# Editing a minibinder against a YCII-related domain

The binder covers a mixed surface on a YCII-related domain-containing protein from Actinomycetes: a loop carrying polar and aromatic side chains, a partly hydrophobic helix face, and a turn leading into a strand. The binder has 63 residues and lies against this surface with its second helix.

Target sequence: MGNGPSTTEERPMKYVILIHSNPQPWGHPTGDYLPEFQALPAAERERITGDFERLLGEMQEKGELVTGEALGAPEAARLYRWESGRPVAADGPYSEAKEHLAGFFLIDVADRARAEEIAAVFAGPGETVELRPVMWPGGDDQ

Starting binder: SSEREIRMAELEVEIAELEAQIAEVEALIAENPGSPDEGPLNSDKRGLKIMLVIAKNKYARLQ

Folding the sequences together gives this model.
């Protein structure tokens, strides 16, 4: 018996998965359009996509995939920045980095270890997956 | 409540539409095995499957 709080209850934990990528051409799922993935032997590509599809099935059964969006190309972005007391608009991607935010998923999982497991599978060759806990996970959103 | 019922009905439509789109892509793949279109079609199918899981999880949360 630990000395932890007696009112602790098991609650879902929410994380955001952020996909940073540079598919060529810009397309989704982003991993399919990356040379690091395309250069792999066919058997390895099938293993990677198969692992993802198995995880996706598990997430469906557990209710872990809350929402997500695939974003358009960074060239279509507009930026708004506070300058001289007001927002000023500019065209173009937020960053000159090679990778750009390409999409996100909101997941609802039993614990951090599960979130890390999911993020590791989402991270395909040639892109970066960022796992961030939600600041205010809240209760039911019903 | 009627709000929950409306949301469930909207999700039922979305799920059916996604399932129909997946079936259409599968049919195209089957019609042209080994074609250069198979890779992009499999990519489209994977994207649709992700959206389907999201919709099904939203629906389950309302039940």
């Amino acid at each position: 018996m630990g000395n932890g709080p007696s009112t602790t209850e098991e609650r879902p934990m929410k994380y955001v998965i952020l996909i940073h990528s540079n598919p060529q051409p810009w397309g989704h799922p982003t991993g399919d359009y990356l040379p690091e993935f395309q250069a792999l032997p066919a058997a390895e590509r099938e293993r990677i996509t198969g692992d993802f599809e198995r995880l996706l099935g598990e997430m469906q059964e557990k209710g872990e995939l809350v929402t997500g969006e695939a974003l358009g190309a960074p060239e279509a972005a507009r930026l708004y920045r506070w300058e001289s007391g007001r927002p000023v608009a500019a065209d173009g991607p937020y960053s000159e980095a090679k990778e750009h935010l390409a999409g996100f998923f909101l997941i609802d999982v039993a614990d951090r270890a599960r979130a890390e497991e999911i993020a590791a599978v989402f991270a395909g060759p040639g892109e970066t997956v960022e796992l961030r806990p939600v600041m205010w996970p809240g209760g039911d959103d019903q | 409540s009627s709000e929950r019922e409306i949301r469930m009905a909207e999700l039922e439509v979305e799920i059916a539409e996604l399932e129909a789109q997946i079936a259409e892509v599968e049919a195209l793949i089957a019609e042209n095995p080994g074609s250069p279109d198979e890779g992009p079609l499999n990519s489209d199918k994977r994207g649709l499957k992700i959206m389907l899981v999201i919709a099904k999880n939203k629906y389950a949360r309302l039940q």

All structures and binding changes here are computed predictions, and none has been checked by experiment. Each variant is made from the parent, the best design so far, and compared with it. Target residues are always labelled as such; all others are the binder's.

1. Arg46 to Leu replaces a residue that forms a salt bridge with target Asp32 and touches target Thr49, while Lys56 to Ala trims one that grazes target Gln60. Is this variant predicted to bind at least as well as the parent? Result: Yes, it roughly matches the parent, which stays in place. Leu46 meets target Pro29 and Phe52, and Ala56 rests on target Gln60. Hydrophobic contact may make up for the lost salt bridge.

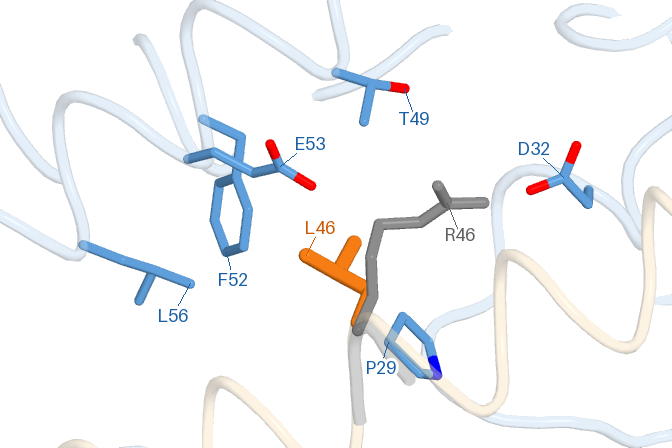
Arg46 to Leu near target Pro29, Asp32 and Phe52, with the old side chain gray, the new one orange and target residues blue. Throughout, dashed lines are the polar contacts of just the one model drawn; the description keeps to bonds found in a majority of the models.

2. Consider Ile50 to Tyr with Asn57 to Leu. Ile50 sits against target Phe52, Leu56 and Phe105, and Asn57 hydrogen-bonds to the backbone of target Gln60, Glu64 and Leu65. Does the pair raise, lower or preserve predicted binding? Result: It lowers it greatly. No reliable pose emerges, so crowding by tyrosine and the loss of asparagine's hydrogen bonds are only possible causes.

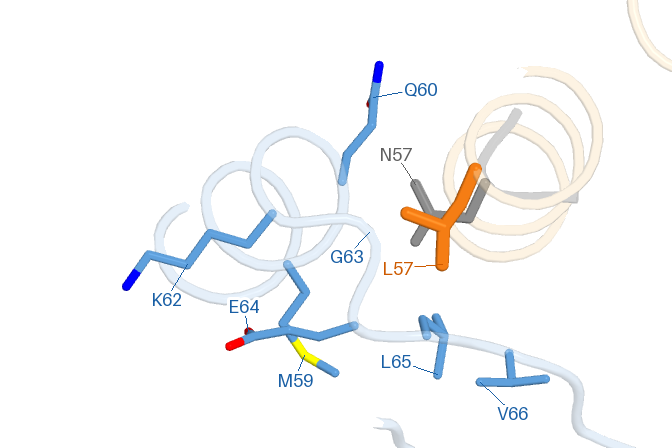
Asn57 to Leu, laid onto the parent's pose, beside target Gln60, Glu64 and Leu65.

3. Val53 to Ala shortens a side chain touching target Leu56, Gln60 and Leu65, and Asn57 to Val removes the amide bonded to the target backbone. What happens to binding? Result: It is predicted to fall sharply. Ala53 no longer reaches target Leu65, and Val57 touches the turn without hydrogen-bonding to it. Either loss could contribute.

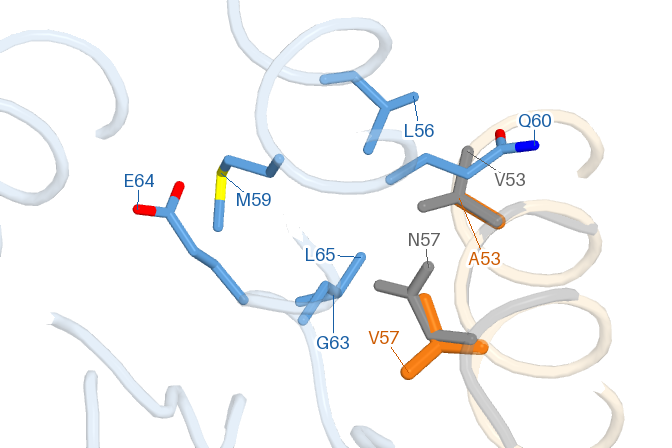
Asn57 to Val and Val53 to Ala, with target Leu56, Gln60 and Leu65.

4. Ile54 to Lys changes a residue lying on target Leu65 and Thr67, and Lys56 to Gln changes one that brushes target Gln60. Does predicted binding reach the parent's level? Result: No, it falls far short. The binder cannot be placed with confidence. A charge may be unwelcome beside target Leu65, but there are no contacts to confirm this.

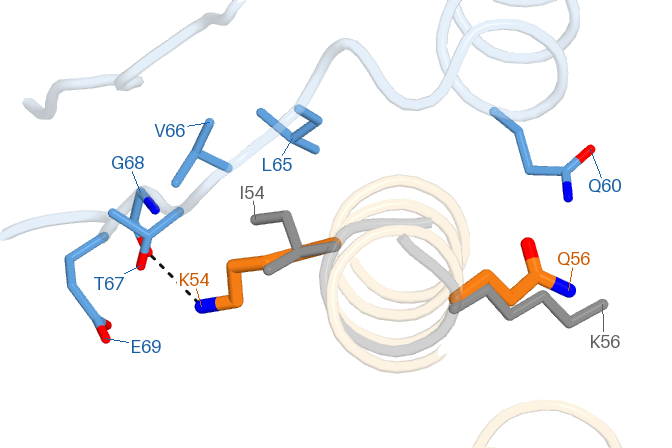
Ile54 to Lys and Lys56 to Gln, with target Gln60, Leu65 and Thr67.

5. Consider Ser43 to His with Val53 to Ile. Ser43 hydrogen-bonds to target Asp32, and Val53 lies among target Leu56, Gln60 and Leu65. Is modelled binding raised, lowered or preserved? Result: It is much lower. His43 bonds to target Asp32 and Tyr33, and Ile53 keeps valine's partners, but Asn57 loses its backbone bonds to target Gln60 and Glu64. The larger side chains may nudge the helix out of position.

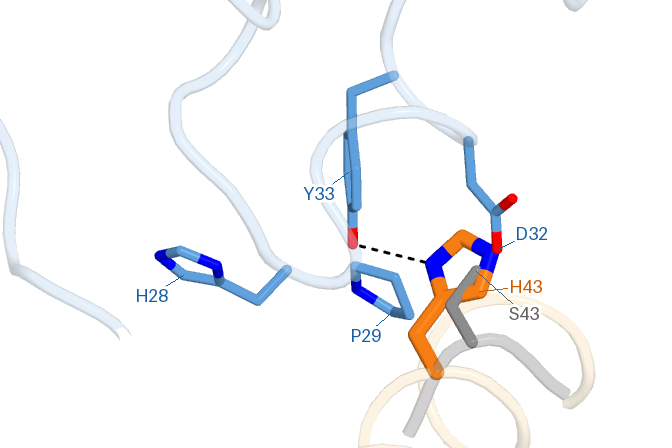
Ser43 to His, with target Pro29, Asp32 and Tyr33.

6. Ile54 to Lys and Asn57 to Arg put positive charges where the parent contacts target Leu65, Thr67 and the backbone of the turn. How does binding respond? Result: It is expected to drop steeply. Lys54 forms a salt bridge with target Glu69, as Arg57 does with target Asp108 and Asp141. However, the pose shifts, and Ser43 and Arg46 let go of target Asp32. The new charge pairs apparently cannot replace the original fit.

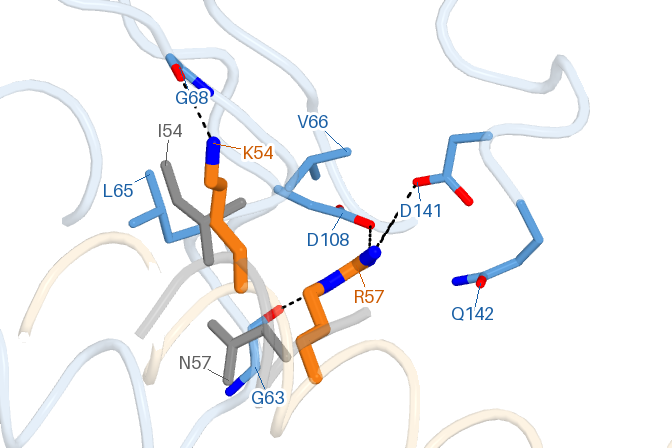
Asn57 to Arg and Ile54 to Lys, with target Gly63, Gly68, Asp108 and Asp141.

7. Ser43 to Tyr enlarges a hydrogen-bond partner of target Asp32, and Lys49 to Ile alters a residue skimming target Glu53 and Leu56. Does the variant at least equal the parent in predicted binding? Result: No, it is far behind. Tyr43 touches target Asp32 and Tyr33 without the hydrogen bond, and Ile49 makes little contact. Val53 also loses target Leu56, and Asn57 its bond to target Gln60, suggesting a disturbance along the helix.

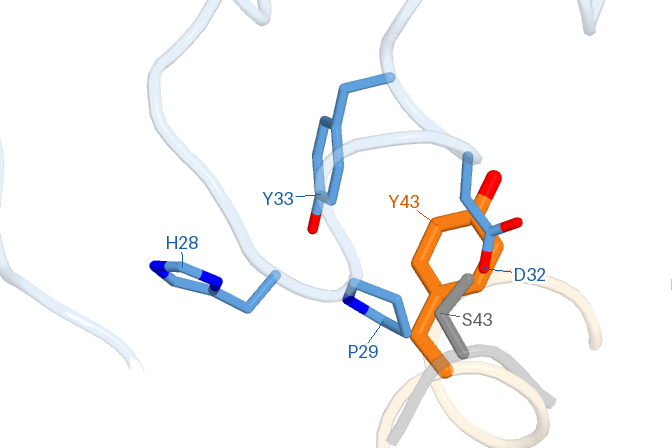
Ser43 to Tyr, with target Asp32 and Tyr33.

8. Consider Arg61 to Lys with Leu62 to Phe. Arg61 bonds to the backbone of target Gly63 and touches target Val66, while Leu62 has no lasting contact. Do these edits raise, lower or preserve predicted binding? Result: They lower it. Lys61 only grazes target Gly63 and Asp108, and Phe62 finds no partner. Charge alone seems a poor substitute for arginine's reach and hydrogen bonding.

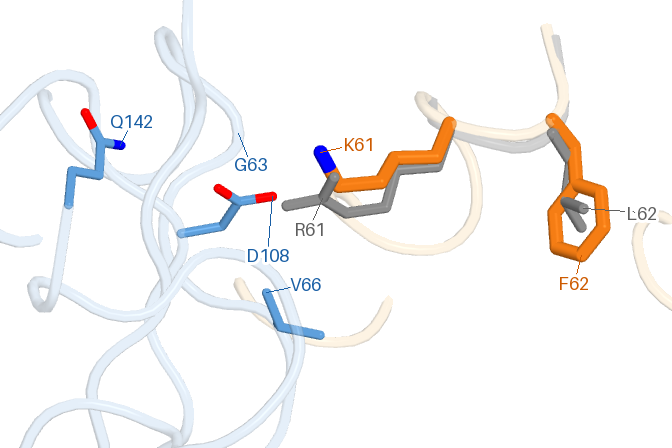
Arg61 to Lys and Leu62 to Phe, with target Gly63, Val66 and Asp108.

9. Val53 to Ser puts a hydroxyl where valine meets target Leu56, Gln60 and Leu65, and Leu62 to Asn changes a residue off the interface. What happens to binding? Result: It is predicted to go down. Ser53 hydrogen-bonds to target Gln60 but leaves both leucines, probably a poor trade on a hydrophobic patch.

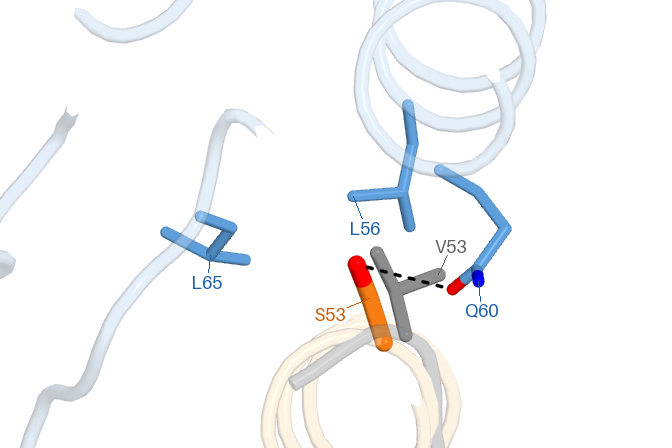
Val53 to Ser, with target Leu56, Gln60 and Leu65.

10. Lys58 to Pro replaces a residue in faint contact with target Val66 and Thr67, and Arg61 to Tyr replaces the one bonded to target Gly63. Does modelled binding keep up with the parent's? Result: No, it falls short. Pro58 merely brushes target Gly63, Tyr61 has no stable contact, and the bonds from Asn57 rearrange. Proline, which lacks a backbone NH, may also distort the end of the helix.

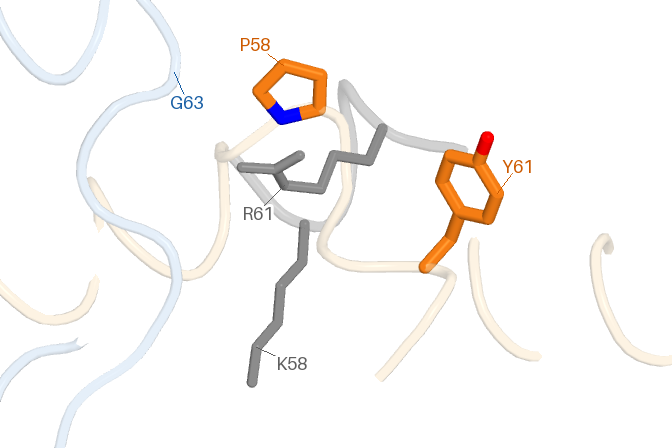
Arg61 to Tyr and Lys58 to Pro near target Gly63, with the parent laid onto the new pose.

11. Consider Ile54 to Arg, at the contact with target Leu65 and Thr67, and Arg61 to Asn, at the contact with target Gly63 and Val66. Does computed binding rise, fall or hold? Result: It falls a long way. Arg54 keeps isoleucine's partners and bonds to the backbone of target Gly68, but Asn61 disengages and Asn57 loses its bonds to target Gln60 and Glu64. The losses at the turn plausibly outweigh the gain.

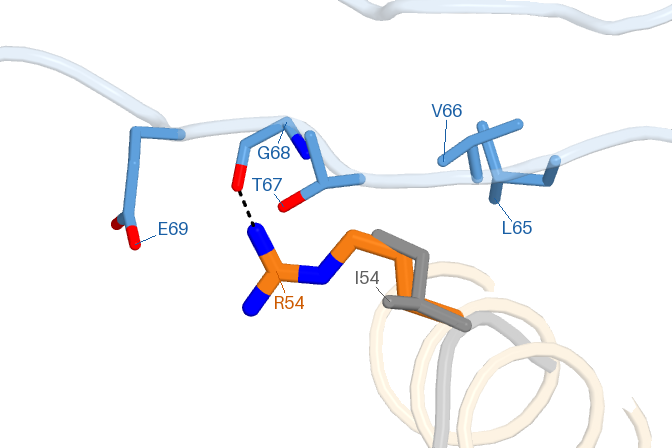
Ile54 to Arg, with target Leu65, Thr67 and Gly68.

12. Arg46 to Phe removes the charge paired with target Asp32, and Ile50 to Leu reshapes the side chain against target Phe52, Leu56 and Phe105. What becomes of binding? Result: It is expected to weaken. Phe46 touches target Pro29 and Glu53, while Leu50 exchanges target Phe52 and Leu56 for target Leu65. Since variant 1 tolerates losing Arg46, the fit at position 50 is a reasonable suspect, though neither edit is tested alone.

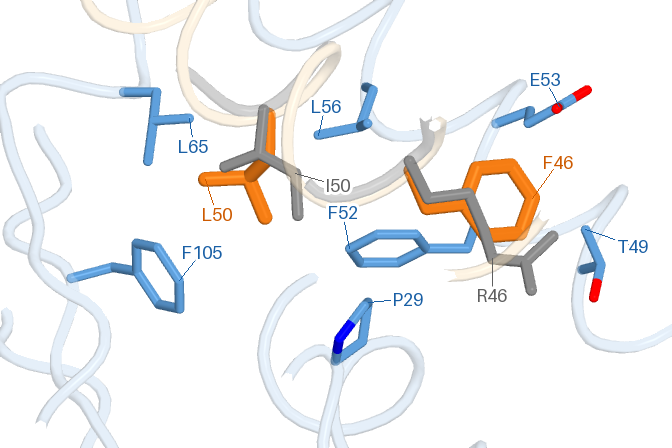
Arg46 to Phe and Ile50 to Leu, with target Pro29, Phe52, Leu56 and Phe105.

13. Asn42 to Leu changes a residue with no regular partner, and Gly47 to Tyr adds a ring where glycine hardly reaches target Pro29. Is predicted binding at least as good as the parent's? Result: Yes, it is better, and this variant becomes the parent. Leu42 touches target Asp32. Tyr47 lies against target Pro29 and Ala70, bonding to the latter's backbone. Nearby, Pro40 gains target His28 and Tyr33, and Ser43 switches from target Asp32 to target Thr30. Tyrosine probably fills unused space, although either edit may contribute.

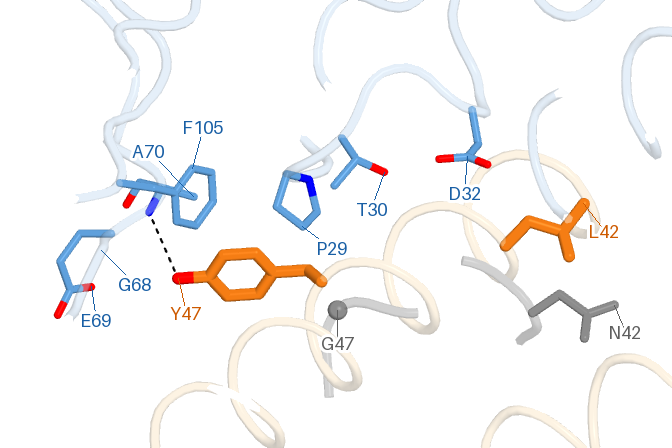
Gly47 to Tyr and Asn42 to Leu, with target Pro29, Asp32 and Ala70.

14. Consider Pro40 to Ser with Arg46 to Pro. Pro40 rests on target His28 and Tyr33, and Arg46 now engages target Thr30, Asp32, Thr49 and Phe52. Does the pair raise, lower or preserve predicted binding? Result: It lowers it severely. Ser40 scarcely reaches target His28, Pro46 keeps only target Thr30, and Ser43 loses hydrogen bonds to that threonine. A proline within the helix may bend it, compounding the lost contacts.

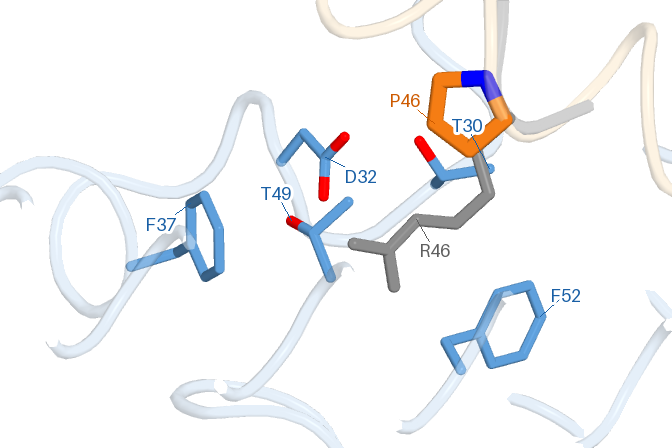
Arg46 to Pro, with target Thr30, Asp32, Thr49 and Phe52.

15. Val53 to Asp brings a charge to the contact with target Leu56, Gln60 and Leu65, and Asn57 to Met replaces the amide bonded to the backbone of target Leu65. What happens to binding? Result: It is predicted to plunge. The variant has no dependable pose to inspect. Burying a carboxylate among leucines and giving up the backbone bond would both plausibly be costly.

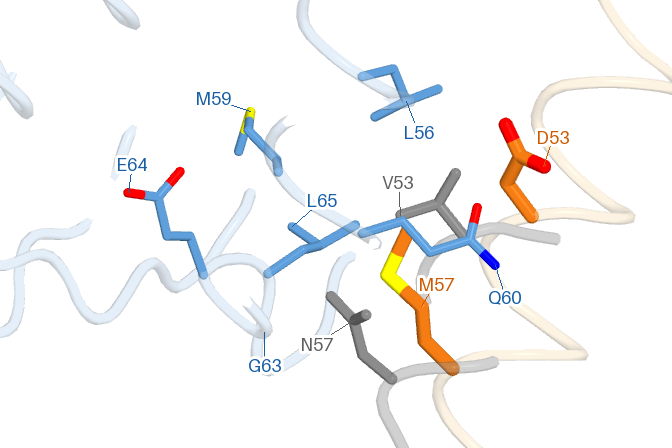
Asn57 to Met and Val53 to Asp, with target Leu56, Gln60 and Leu65.

16. Asp44 to Ala shortens a residue hydrogen-bonded to target His28, and Arg46 to Gly removes the side chain spanning target Thr30, Asp32, Thr49 and Phe52. Does the variant match the parent's modelled binding? Result: No, it falls short. Ala44 and Gly46 make little or no contact, and Tyr47 loses its bond to target Ala70. These small residues probably leave the target's loop poorly held.

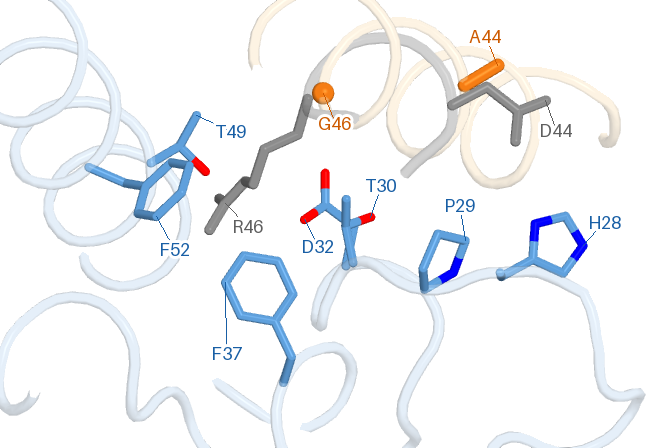
Arg46 to Gly and Asp44 to Ala, with target His28, Thr30, Asp32 and Phe52.

17. Consider Pro40 to Phe, at the contact with target His28 and Tyr33, and Leu42 to Arg, at the contact with target Asp32. Is predicted binding raised, lowered or preserved? Result: It is raised, and this variant becomes the parent. Phe40 keeps proline's partners and adds target Pro25, while Tyr47 gains target Phe105. Arg42 touches target Asp32 with no salt bridge modelled. Broader aromatic contact and a positive charge near an acid may both help.

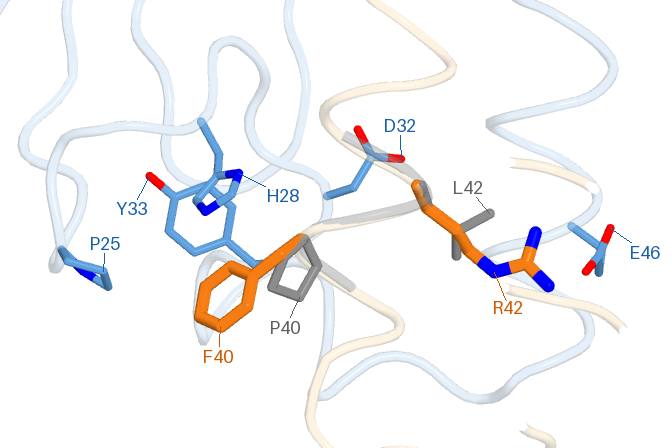
Pro40 to Phe and Leu42 to Arg, with target Pro25, His28, Asp32 and Tyr33.

18. Val53 to Ala and Ile54 to His change neighbours that both lean on target Leu65. Which way does binding move? Result: It is computed to drop heavily. His54 keeps its position's contacts and adds a backbone bond to target Val66, but Ala53 loses target Leu65, and Asn57 no longer bonds to it. As in variant 3, alanine may be too small, though histidine could also be responsible.

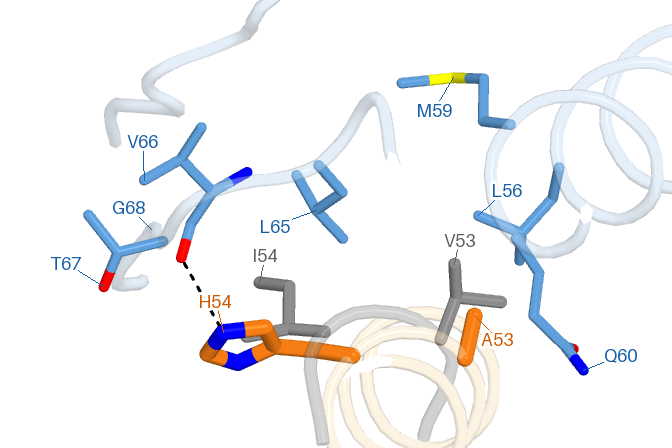
Ile54 to His and Val53 to Ala, with target Leu56, Leu65, Val66 and Thr67.

19. Ser43 to Lys and Asp44 to Gln lengthen residues hydrogen-bonded to target Thr30 and His28, respectively. Does predicted binding meet the parent's standard? Result: No, it misses by a wide margin. Lys43 touches only target Tyr33, and Gln44 has no settled partner. Phe40 loses target Pro25 and Tyr33, and Arg42 loses target Asp32, suggesting that the longer side chains spoil the close fit to the loop.

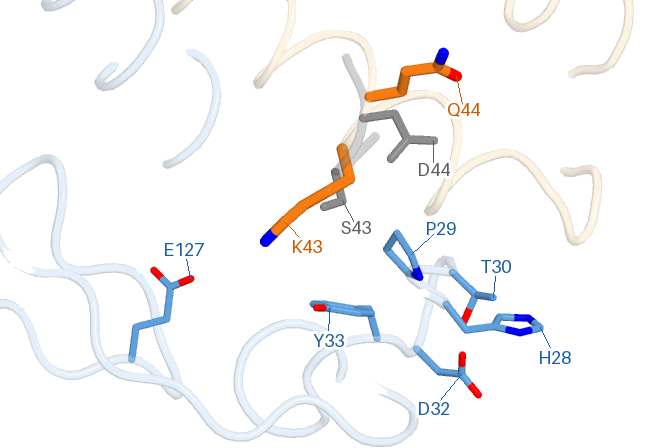
Ser43 to Lys and Asp44 to Gln, with target His28, Thr30 and Tyr33.

The best design overall is variant 17, which carries Pro40 to Phe, Asn42 to Arg (by way of Leu) and Gly47 to Tyr. It is predicted to bind far better than the starting design, and its interface is modelled with confidence.

Final binder: SSEREIRMAELEVEIAELEAQIAEVEALIAENPGSPDEGFLRSDKRYLKIMLVIAKNKYARLQ

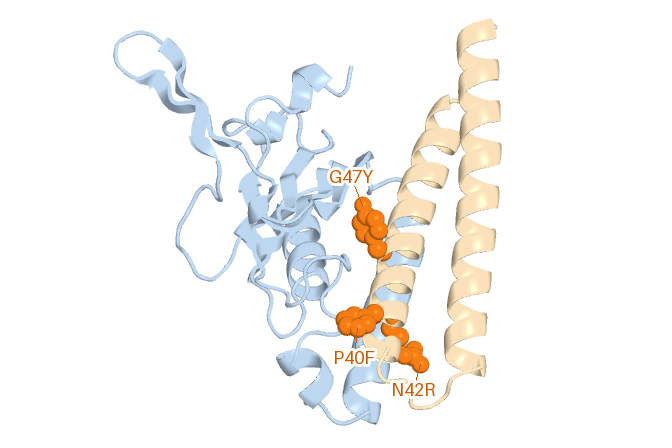
The final complex, with the target pale blue, the binder pale orange and side chains that differ from the start as orange spheres.

What does this target want from a binder? Because the edits come in pairs, the preferences of single positions are inferences. The predictions favor a hydrophobic centre of branched side chains, with Ile50, Val53 and Ile54 covering target Phe52, Leu56, Leu65 and Phe105. Beside it they favor Asn57, whose amide bonds to the target backbone. They also favor keeping Arg61, although it is not among the final design's contacts.

At the other end of the helix, the predictions favor aromatic rings that cover more surface: Phe40 against target Pro25, His28 and Tyr33, and Tyr47 against target Pro29, Ala70 and Phe105. Short, polar Ser43 and Asp44 suit target Thr30 and His28, while Arg42 and Arg46 sit by target Asp32. Leucine appears tolerable at position 46 in the starting design.

The predictions argue against bulky residues at position 43, proline at 46 or 58, small or charged residues in the hydrophobic centre, and replacing Asn57. New hydrogen bonds or salt bridges are not expected to help when they come at the cost of the fit around target Leu65 and the adjoining turn.